The binder covers a mostly helical surface of a DNA alkylation repair protein from Lactobacillaceae, where charged side chains lie among exposed tyrosines, methionines and a tryptophan. The sequence shown may be one domain of that protein.

Target: MPDLFLPVQPANQAAMVAYMRHQFKFLGVRAGERRQLTQPYLKTSQTLTSTELQDWLVFYYGQPFREYHYVAIDLALANVRRLTPSQYEWCRQQVTHNAWWDSVDSWRKLLATYIEQQQHCQNWGQHIYKHQIFGFGGLALSYSWAAGK

Starting binder, a nanobody (VHH): QVQLVESGGGLVQAGGSLTLSCVASGRTSYLARMGWFRQAPGKEREFVAAIALSAGITNYADSVKGRFTISRDDAKNTVYLQMNSLKPEETAVYYCAAETTADQDLDPDDVEYWGQGTQVTVSS

Structure prediction before any mutation:
């Protein structure tokens, strides 16, 4: 069972909420502290079965506080080398859930990393390579970025 | 994995204008945020401006608000800093910075990629 619980840091909540234009609730855990607290769980997650990993991803991405959404994406990224095709597809589908610039950018990082790994296992489809190489929005051509539909 | 190259620095008189450019190359599709810091001799590197690349959200240091404008050209993987009404105390090396997340304001301790810097000298 996923048992990482991040602390409440009230002093930071208002600023973090305002930075994201009041779209999400925050515990108040800034990125440096969040990464320190989650690091051992990311490491442990690499030993989970694919089913257990999926349970963790679903659990954290379904939480009401934004920091846990970041945890879910970080968990997927820490395991990117072993995501199944169905887990990758699940991640792609999450891009439009809880969507804002921060999560869309973090999901794009995961999806791009996964695609690069697949290129070592395939003859190149030039269209996939083209989407990854060109421009700041390389993967954006493959995914509709629509705020929170 | 990402290289940042600044250009456009130089000598300018007080009250003048200058445009800095930062070209990103390599695995740029991962970048979520780019910005500018500056460092005067004997001082710490200080924040100037940043842009969240997907949403175009900009932030500025209070000392430059209204005079500096950060912008981007996605086709060229380039971020610009338009600096107007320059003051002598803005003489510094200006550094381009980039990171792969936009989950908080640009923090120098969390910057993943730095450019080599470009000198801006504002004469009185």
């Amino acid at each position: 069972m996923p048992d990482l619980f991040l602390p409440v840091q009230p002093a930071n909540q208002a600023a973090m909420v305002a930075y994201m234009r009041h779209q999400f609730k925050f515990l108040g855990v800034r990125a440096g502290e969040r990464r320190q607290l989650t690091q051992p769980y990311l490491k442990t997650s690499q030993t989970l079965t694919s089913t257990e990993l999926q349970d963790w991803l679903v659990f954290y991405y379904g939480q009401p506080f934004r920091e846990y959404h970041y945890v879910a994406i970080d968990l997927a990224l820490a395991n990117v080398r072993r995501l199944t095709p169905s887990q990758y597809e699940w991640c792609r589908q999450q891009v439009t859930h809880n969507a804002w610039w921060d999560s869309v950018d973090s999901w794009r990082k995961l999806l791009a990393t996964y695609i690069e790994q697949q290129q070592h296992c395939q003859n190149w489809g030039q269209h996939i390579y083209k989407h990854q190489i060109f421009g700041f929005g390389g993967l954006a051509l493959s995914y509709s970025w629509a705020a929170g539909k | 994995q990402v290289q940042l190259v600044e250009s456009g620095g130089g000598l300018v008189q007080a009250g003048g204008s200058l445009t800095l450019s930062c070209v990103a190359s390599g695995r740029t599709s991962y970048l979520a945020r780019m910005g500018w810091f500056r460092q005067a001799p004997g001082k710490e590197r200080e924040f100037v401006a940043a842009i969240a690349l997907s949403a175009g959200i900009t932030n500025y240091a209070d000392s430059v608000k209204g005079r500096f404008t950060i912008s981007r050209d996605d086709a060229k993987n380039t971020v610009y800093l338009q600096m107007n009404s320059l003051k002598p105390e803005e003489t510094a090396v200006y550094y381009c910075a980039a990171e792969t997340t936009a989950d908080q304001d640009l923090d120098p301790d969390d910057v993943e990629y730095w450019g080599q810097g470009t000198q801006v000298t504002v004469s009185s």

Every structure and binding effect here is computed, and however believable, none has been measured. Residues are numbered sequentially along each chain, with no antibody numbering scheme. Mutations always belong to the binder, whose binding loops are CDR1, CDR2 and CDR3. Each design is made from the current lead and compared with it, beginning with the starting sequence.

What does S54->G do in CDR2, where the serine hydrogen-bonds to target D105?

Prediction: The design ranks worse and is set aside. It has no reliable modelled pose, so its contacts are unknown, but glycine lacks the hydroxyl for that bond and may also loosen the loop.

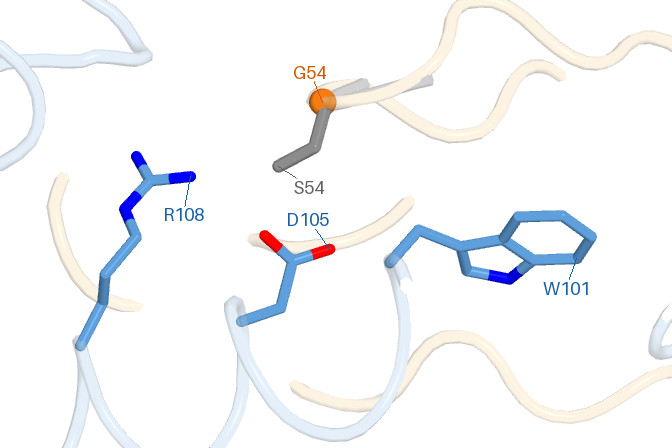
S54->G laid onto the earlier pose near target W101, D105 and R108, with the old side chain gray, the new one orange and target residues blue. These views use one predicted model apiece and draw its polar contacts as dashes; the text goes by what most predictions agree on, which may be fewer bonds.

In CDR3, T100 rests against target K109 and hydrogen-bonds to it, while T101 only grazes target R35 and S106. How does T100->D + T101->V fare?

Prediction: The pair is less likely to bind, by the model, and is dropped. An aspartate near a lysine looks attractive, but no dependable pose emerges, and neither mutation can be blamed individually.

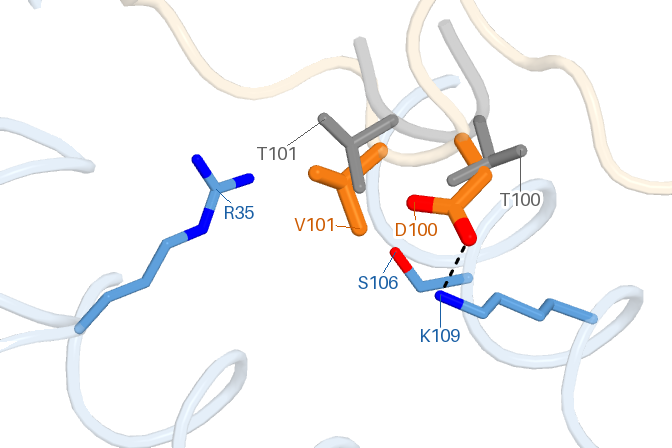
T100->D + T101->V with target R35, S106 and K109.

A32 in CDR1 touches target D105, and D103 in CDR3 forms salt bridges with target R34 and R35 while leaning on Y70. What follows from A32->S + D103->E?

Prediction: Predicted affinity is higher, and this becomes the current lead. The serine hydrogen-bonds to target D105 and K109. The glutamate retains target R34 and Y70, but the pose shifts and the salt bridges to R35 go. An added hydroxyl and a longer acid may each suit this charged surface, though their effects are not separated.

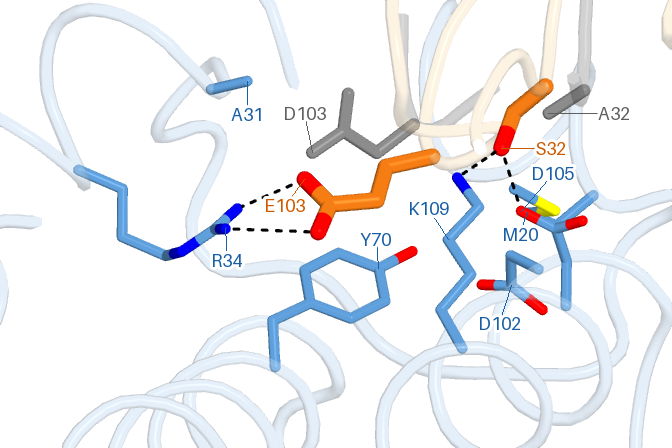
A32->S + D103->E with target R34, Y70, D105 and K109.

How does E103->Y compare, replacing the acid that pairs with target R34 and lies against Y70?

Prediction: It is expected to reduce affinity, so glutamate stays. In a shifted pose, the tyrosine contacts target R34, Y70 and S106, with hydrogen bonds to S106 and, through its backbone, to Y70. These probably cannot make up for the lost charge pairing with the arginine.

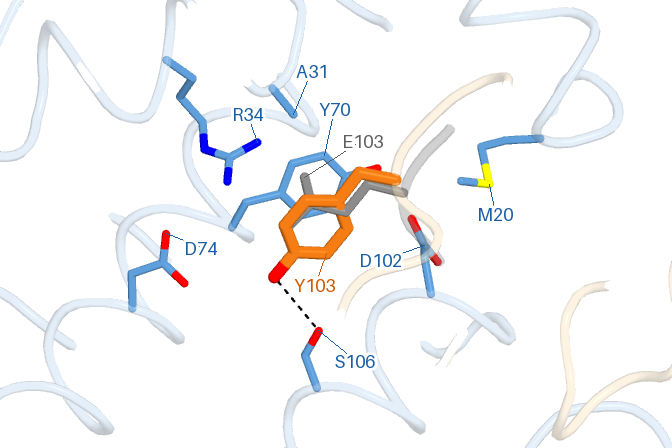
E103->Y with target R34, Y70 and S106.

A102 in CDR3 now sits against target D105. What is the effect of A102->S?

Prediction: The design ranks better and takes over as the current lead. The serine hydrogen-bonds to target D105 and, through its backbone, to W101. Binder S32 gives up its bonds to target D105 and K109, while binder T100 regains its side-chain bond to K109. A small hydroxyl probably satisfies the aspartate without needing much more room.

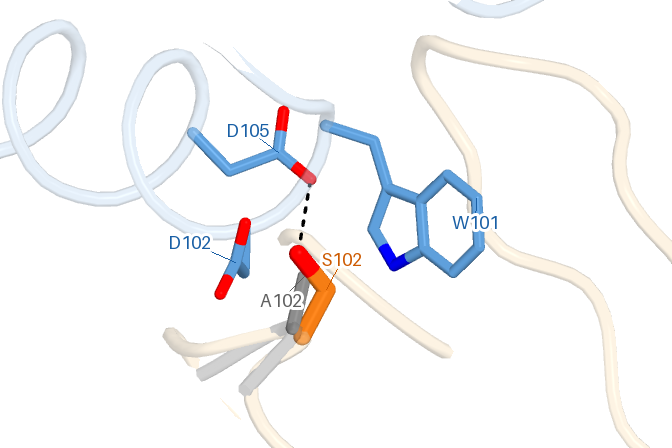
A102->S with target W101, D102 and D105.

I57 in CDR2 lies against target W101. Does I57->V make a difference?

Prediction: Predicted affinity is lower, and isoleucine is retained. Valine still reaches the tryptophan, so the contacts alone do not explain the result. Being one carbon smaller, it may cover less of the ring.

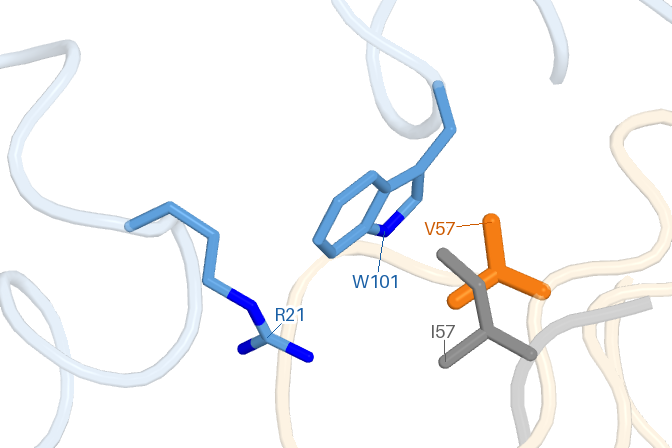
I57->V with target R21 and W101.

Y30 in CDR1 touches target A112 and E116 and hydrogen-bonds to the latter, while the binder's D105 in CDR3 touches target Y19. What comes of Y30->W + D105->S?

Prediction: This design ranks worse and is not kept. The pose moves, and the tryptophan meets target L77 and K109 and hydrogen-bonds to T113. The serine stays against target Y19 and adds a backbone bond to R30. Target E116 loses both the tyrosine's hydrogen bond and its salt bridge with binder R27, a plausible cost, although either mutation could be responsible.

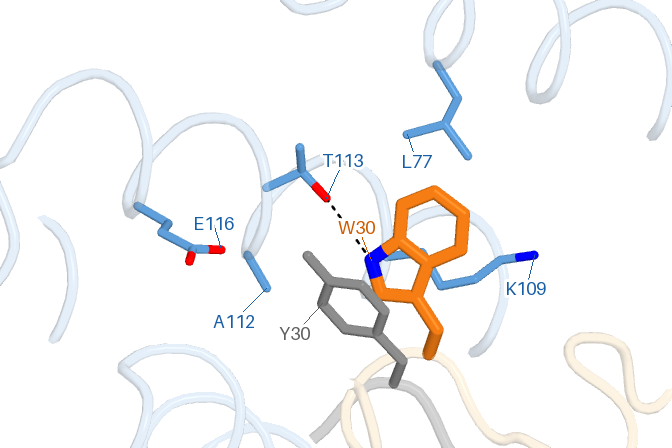
Y30->W with target L77, K109, A112, T113 and E116.

Q104 in CDR3 hydrogen-bonds to the backbone of target A31. What happens with Q104->Y?

Prediction: The mutation is expected to enhance affinity and joins the current lead. With a shift in pose, the ring settles against target A15, M16 and Y19, and binder D105 leaves Y19. Covering this largely nonpolar helical patch is probably worth more than the glutamine's hydrogen bond.

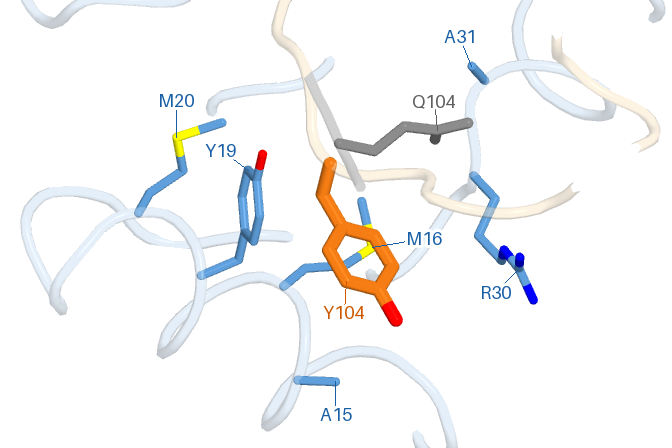
Q104->Y with target A15, M16, Y19 and A31.

R33 in CDR1 hydrogen-bonds to target Y19. Where does R33->G leave the design?

Prediction: It is much less likely to bind, by the model, so arginine remains. Glycine makes no lasting target contact, the pose shifts, and binder R27 loses its salt bridge to target E116. Binder Y30 also leaves target A112 and T113, suggesting that the arginine helps position the whole loop.

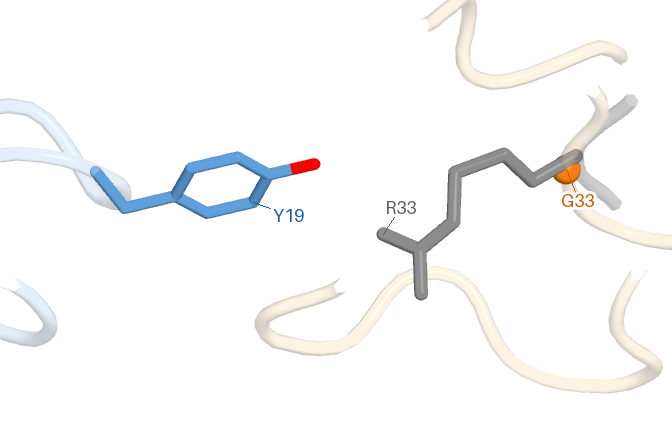
R33->G with target Y19.

S102 hydrogen-bonds to target W101 and D105. What does S102->I bring?

Prediction: Predicted affinity is far lower, and the current lead stands. Isoleucine presses against target W101, D102 and D105 without the serine's hydrogen bonds. The pose changes, breaking the bonds from binder R27 and Y30 to target E116. A bulky nonpolar group beside aspartates probably fits poorly in both size and chemistry.

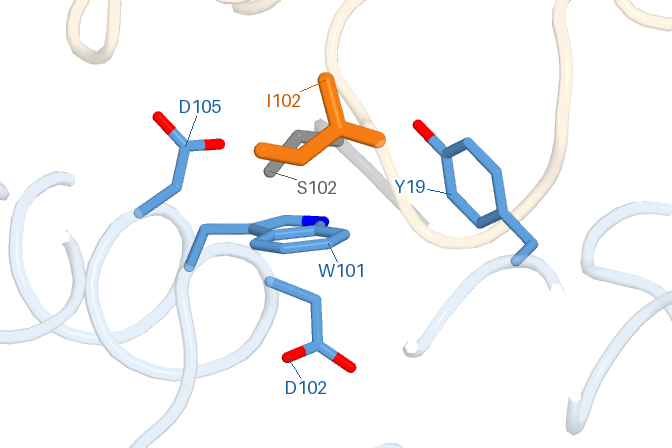
S102->I with target W101, D102 and D105.

S32 now touches target D105 and hydrogen-bonds to R108, while the binder's D105 only brushes target A31 and G32. How does S32->A + D105->N turn out?

Prediction: The pair ranks far worse and is discarded. Alanine keeps the contact with target D105 but cannot make the serine's bond to R108, and asparagine touches target Y19. The missing hydroxyl, the missing negative charge or both could matter.

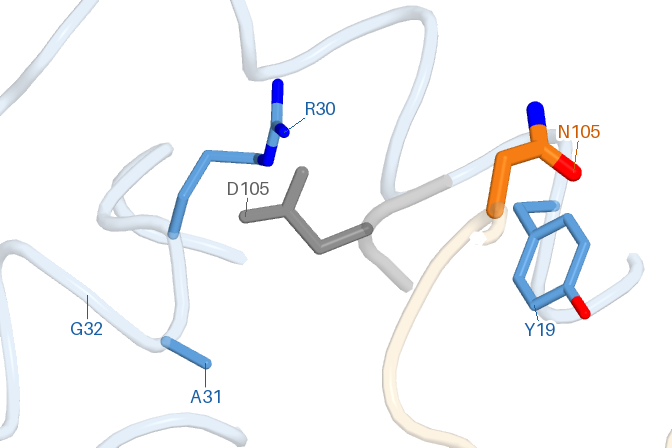
D105->N with target Y19, R30, A31 and G32.

N59 in CDR2 rests against target Y19. What does the model make of N59->V?

Prediction: The design ranks about the same, and the current lead is unchanged. Valine touches the same tyrosine, which suggests that this contact does not depend on the amide.

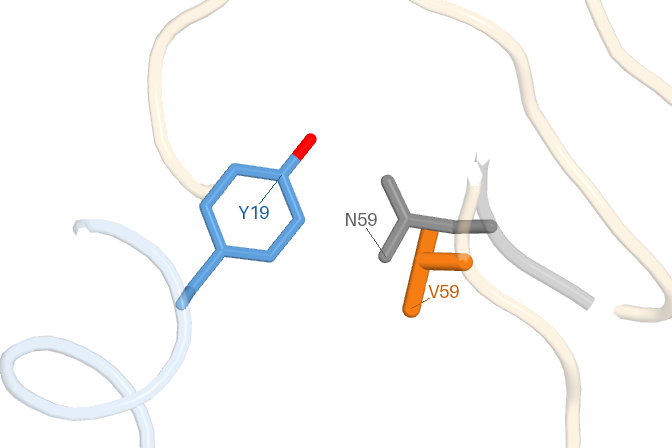
N59->V with target Y19.

What about S32->Y, at the serine that touches target D105 and bonds to R108?

Prediction: Predicted affinity is essentially unchanged, so serine is kept. The tyrosine lies against target D105 and K109 and hydrogen-bonds to the K109 backbone. The bond to target R108 goes, as does the one from binder S54 to target D105. There appears to be room for a ring, with gains and losses roughly cancelling.

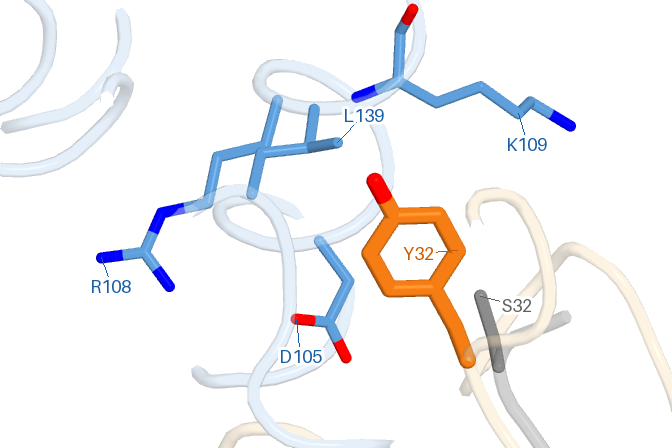
S32->Y with target D105, R108 and K109.

And how does S32->G fare, at that same contact with target D105 and R108?

Prediction: It is expected to reduce affinity and is left behind. Glycine hardly reaches either residue, and a new salt bridge from binder E112 to target K109 evidently does not compensate. Serine and tyrosine both offer contact and a hydrogen bond, which glycine probably misses.

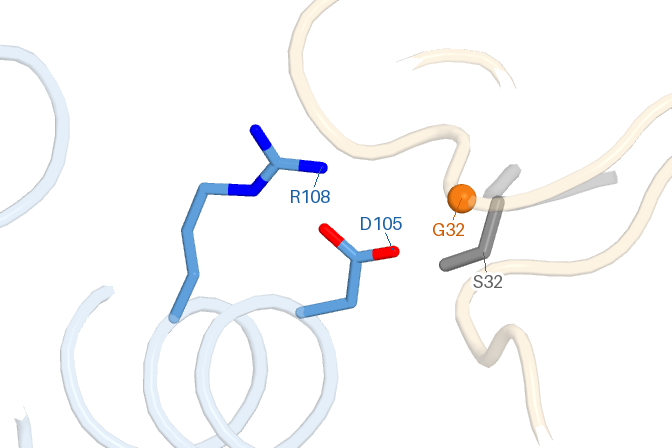
S32->G with target D105 and R108.

Y104 covers target A15, M16 and Y19. What is the result of Y104->F?

Prediction: The design is less likely to bind, by the model, and tyrosine stays. Phenylalanine covers the same patch and also reaches target R30, but the pose shifts and binder A55 loses touch with target W101. The tyrosine shows no hydrogen bond to the target, so the value of its hydroxyl is unexplained.

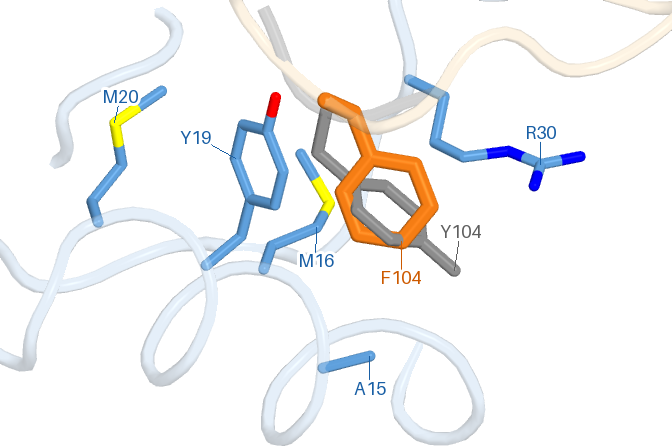
Y104->F with target A15, M16, Y19 and R30.

How does S102->L affect the design, in place of the serine bonded to target W101 and D105?

Prediction: It ranks worse and is not carried forward. Leucine contacts target W101, D102 and D105 and keeps a backbone bond to W101, which may be why it costs less than isoleucine. Again the pose shifts and binder R27 and Y30 lose their bonds to target E116, consistent with a site that prefers a small polar residue.

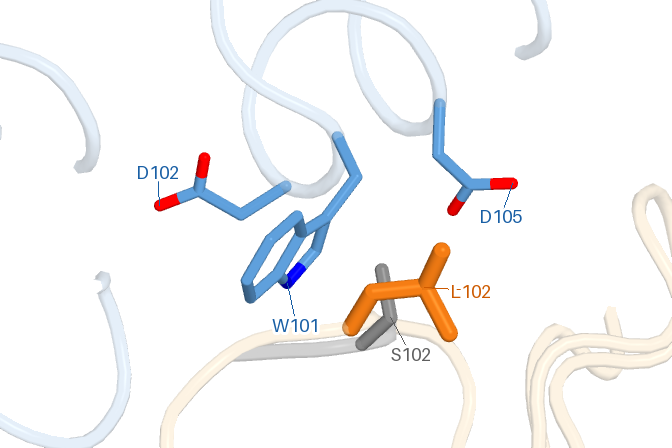
S102->L with target W101, D102 and D105.

The binder's D105 makes only glancing contact with target A31 and G32. What follows from D105->E?

Prediction: Predicted affinity is much lower, so aspartate remains. Glutamate reaches target Y19, the pose shifts, and binder Y30 leaves target A112. The charge is preserved, and these contacts hardly account for so large a loss. The aspartate may help shape CDR3, which would also fit the designs containing serine or asparagine here.

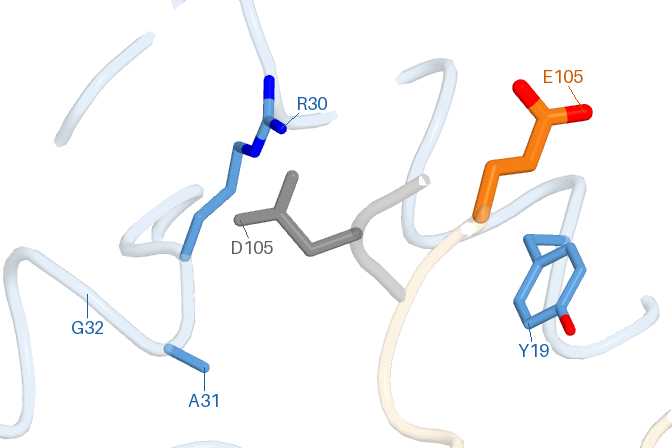
D105->E with target Y19, R30, A31 and G32.

T101 in CDR3 scarcely reaches target R35. What does T101->Q do?

Prediction: The design ranks far worse, and threonine is retained. Glutamine hydrogen-bonds to target R35, but the pose moves and binder Y30 slips off target T113. The contacts leave the size of the penalty unclear, though the short, branched threonine may support the loop's shape.

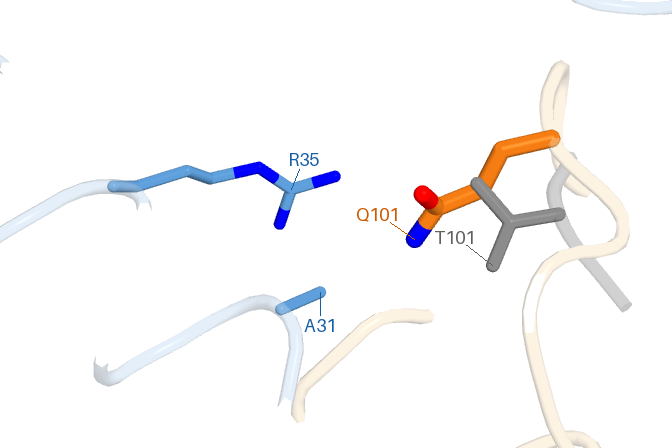
T101->Q with target A31 and R35.

The best design overall carries A32->S + A102->S + D103->E + Q104->Y. It ranks far better than the starting nanobody, and its interface is modelled with confidence.

Final binder: QVQLVESGGGLVQAGGSLTLSCVASGRTSYLSRMGWFRQAPGKEREFVAAIALSAGITNYADSVKGRFTISRDDAKNTVYLQMNSLKPEETAVYYCAAETTSEYDLDPDDVEYWGQGTQVTVSS

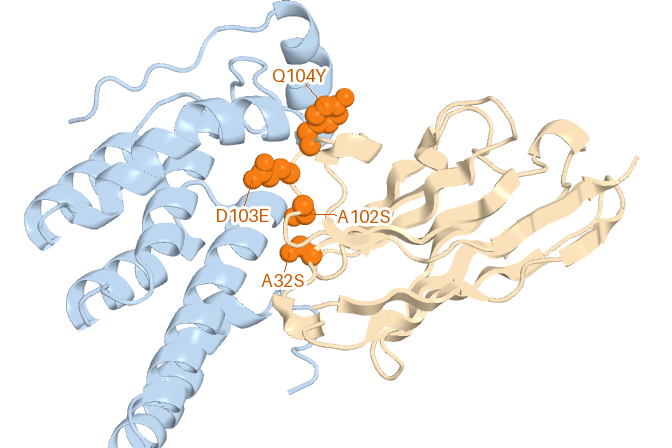
The whole final complex, with the target pale blue, the binder pale orange and side chains that differ from the start as orange spheres.

For this target, the predictions favor three neighboring CDR3 residues with different jobs: a small hydroxyl at binder 102 for target W101 and D105, an acid at 103 for target R34, and a tyrosine at 104 over target A15, M16 and Y19. Binder T100 adds a hydrogen bond to target K109.

In CDR1, they favor R33 bonded to target Y19 and serine or tyrosine at 32, and the final design keeps R27 and Y30 on target E116. In CDR2, they favor the S54 hydroxyl for target D105 and the bulk of I57 against target W101, while position 59 accepts asparagine or valine.

The predictions argue against glycine at binder 32, 33 or 54, bulky nonpolar residues at 102, tyrosine in place of the acid at 103, and phenylalanine at 104. They also favor leaving binder T101 and D105 alone: both have little contact with the target, yet longer replacements that add contacts are expected to reduce affinity sharply.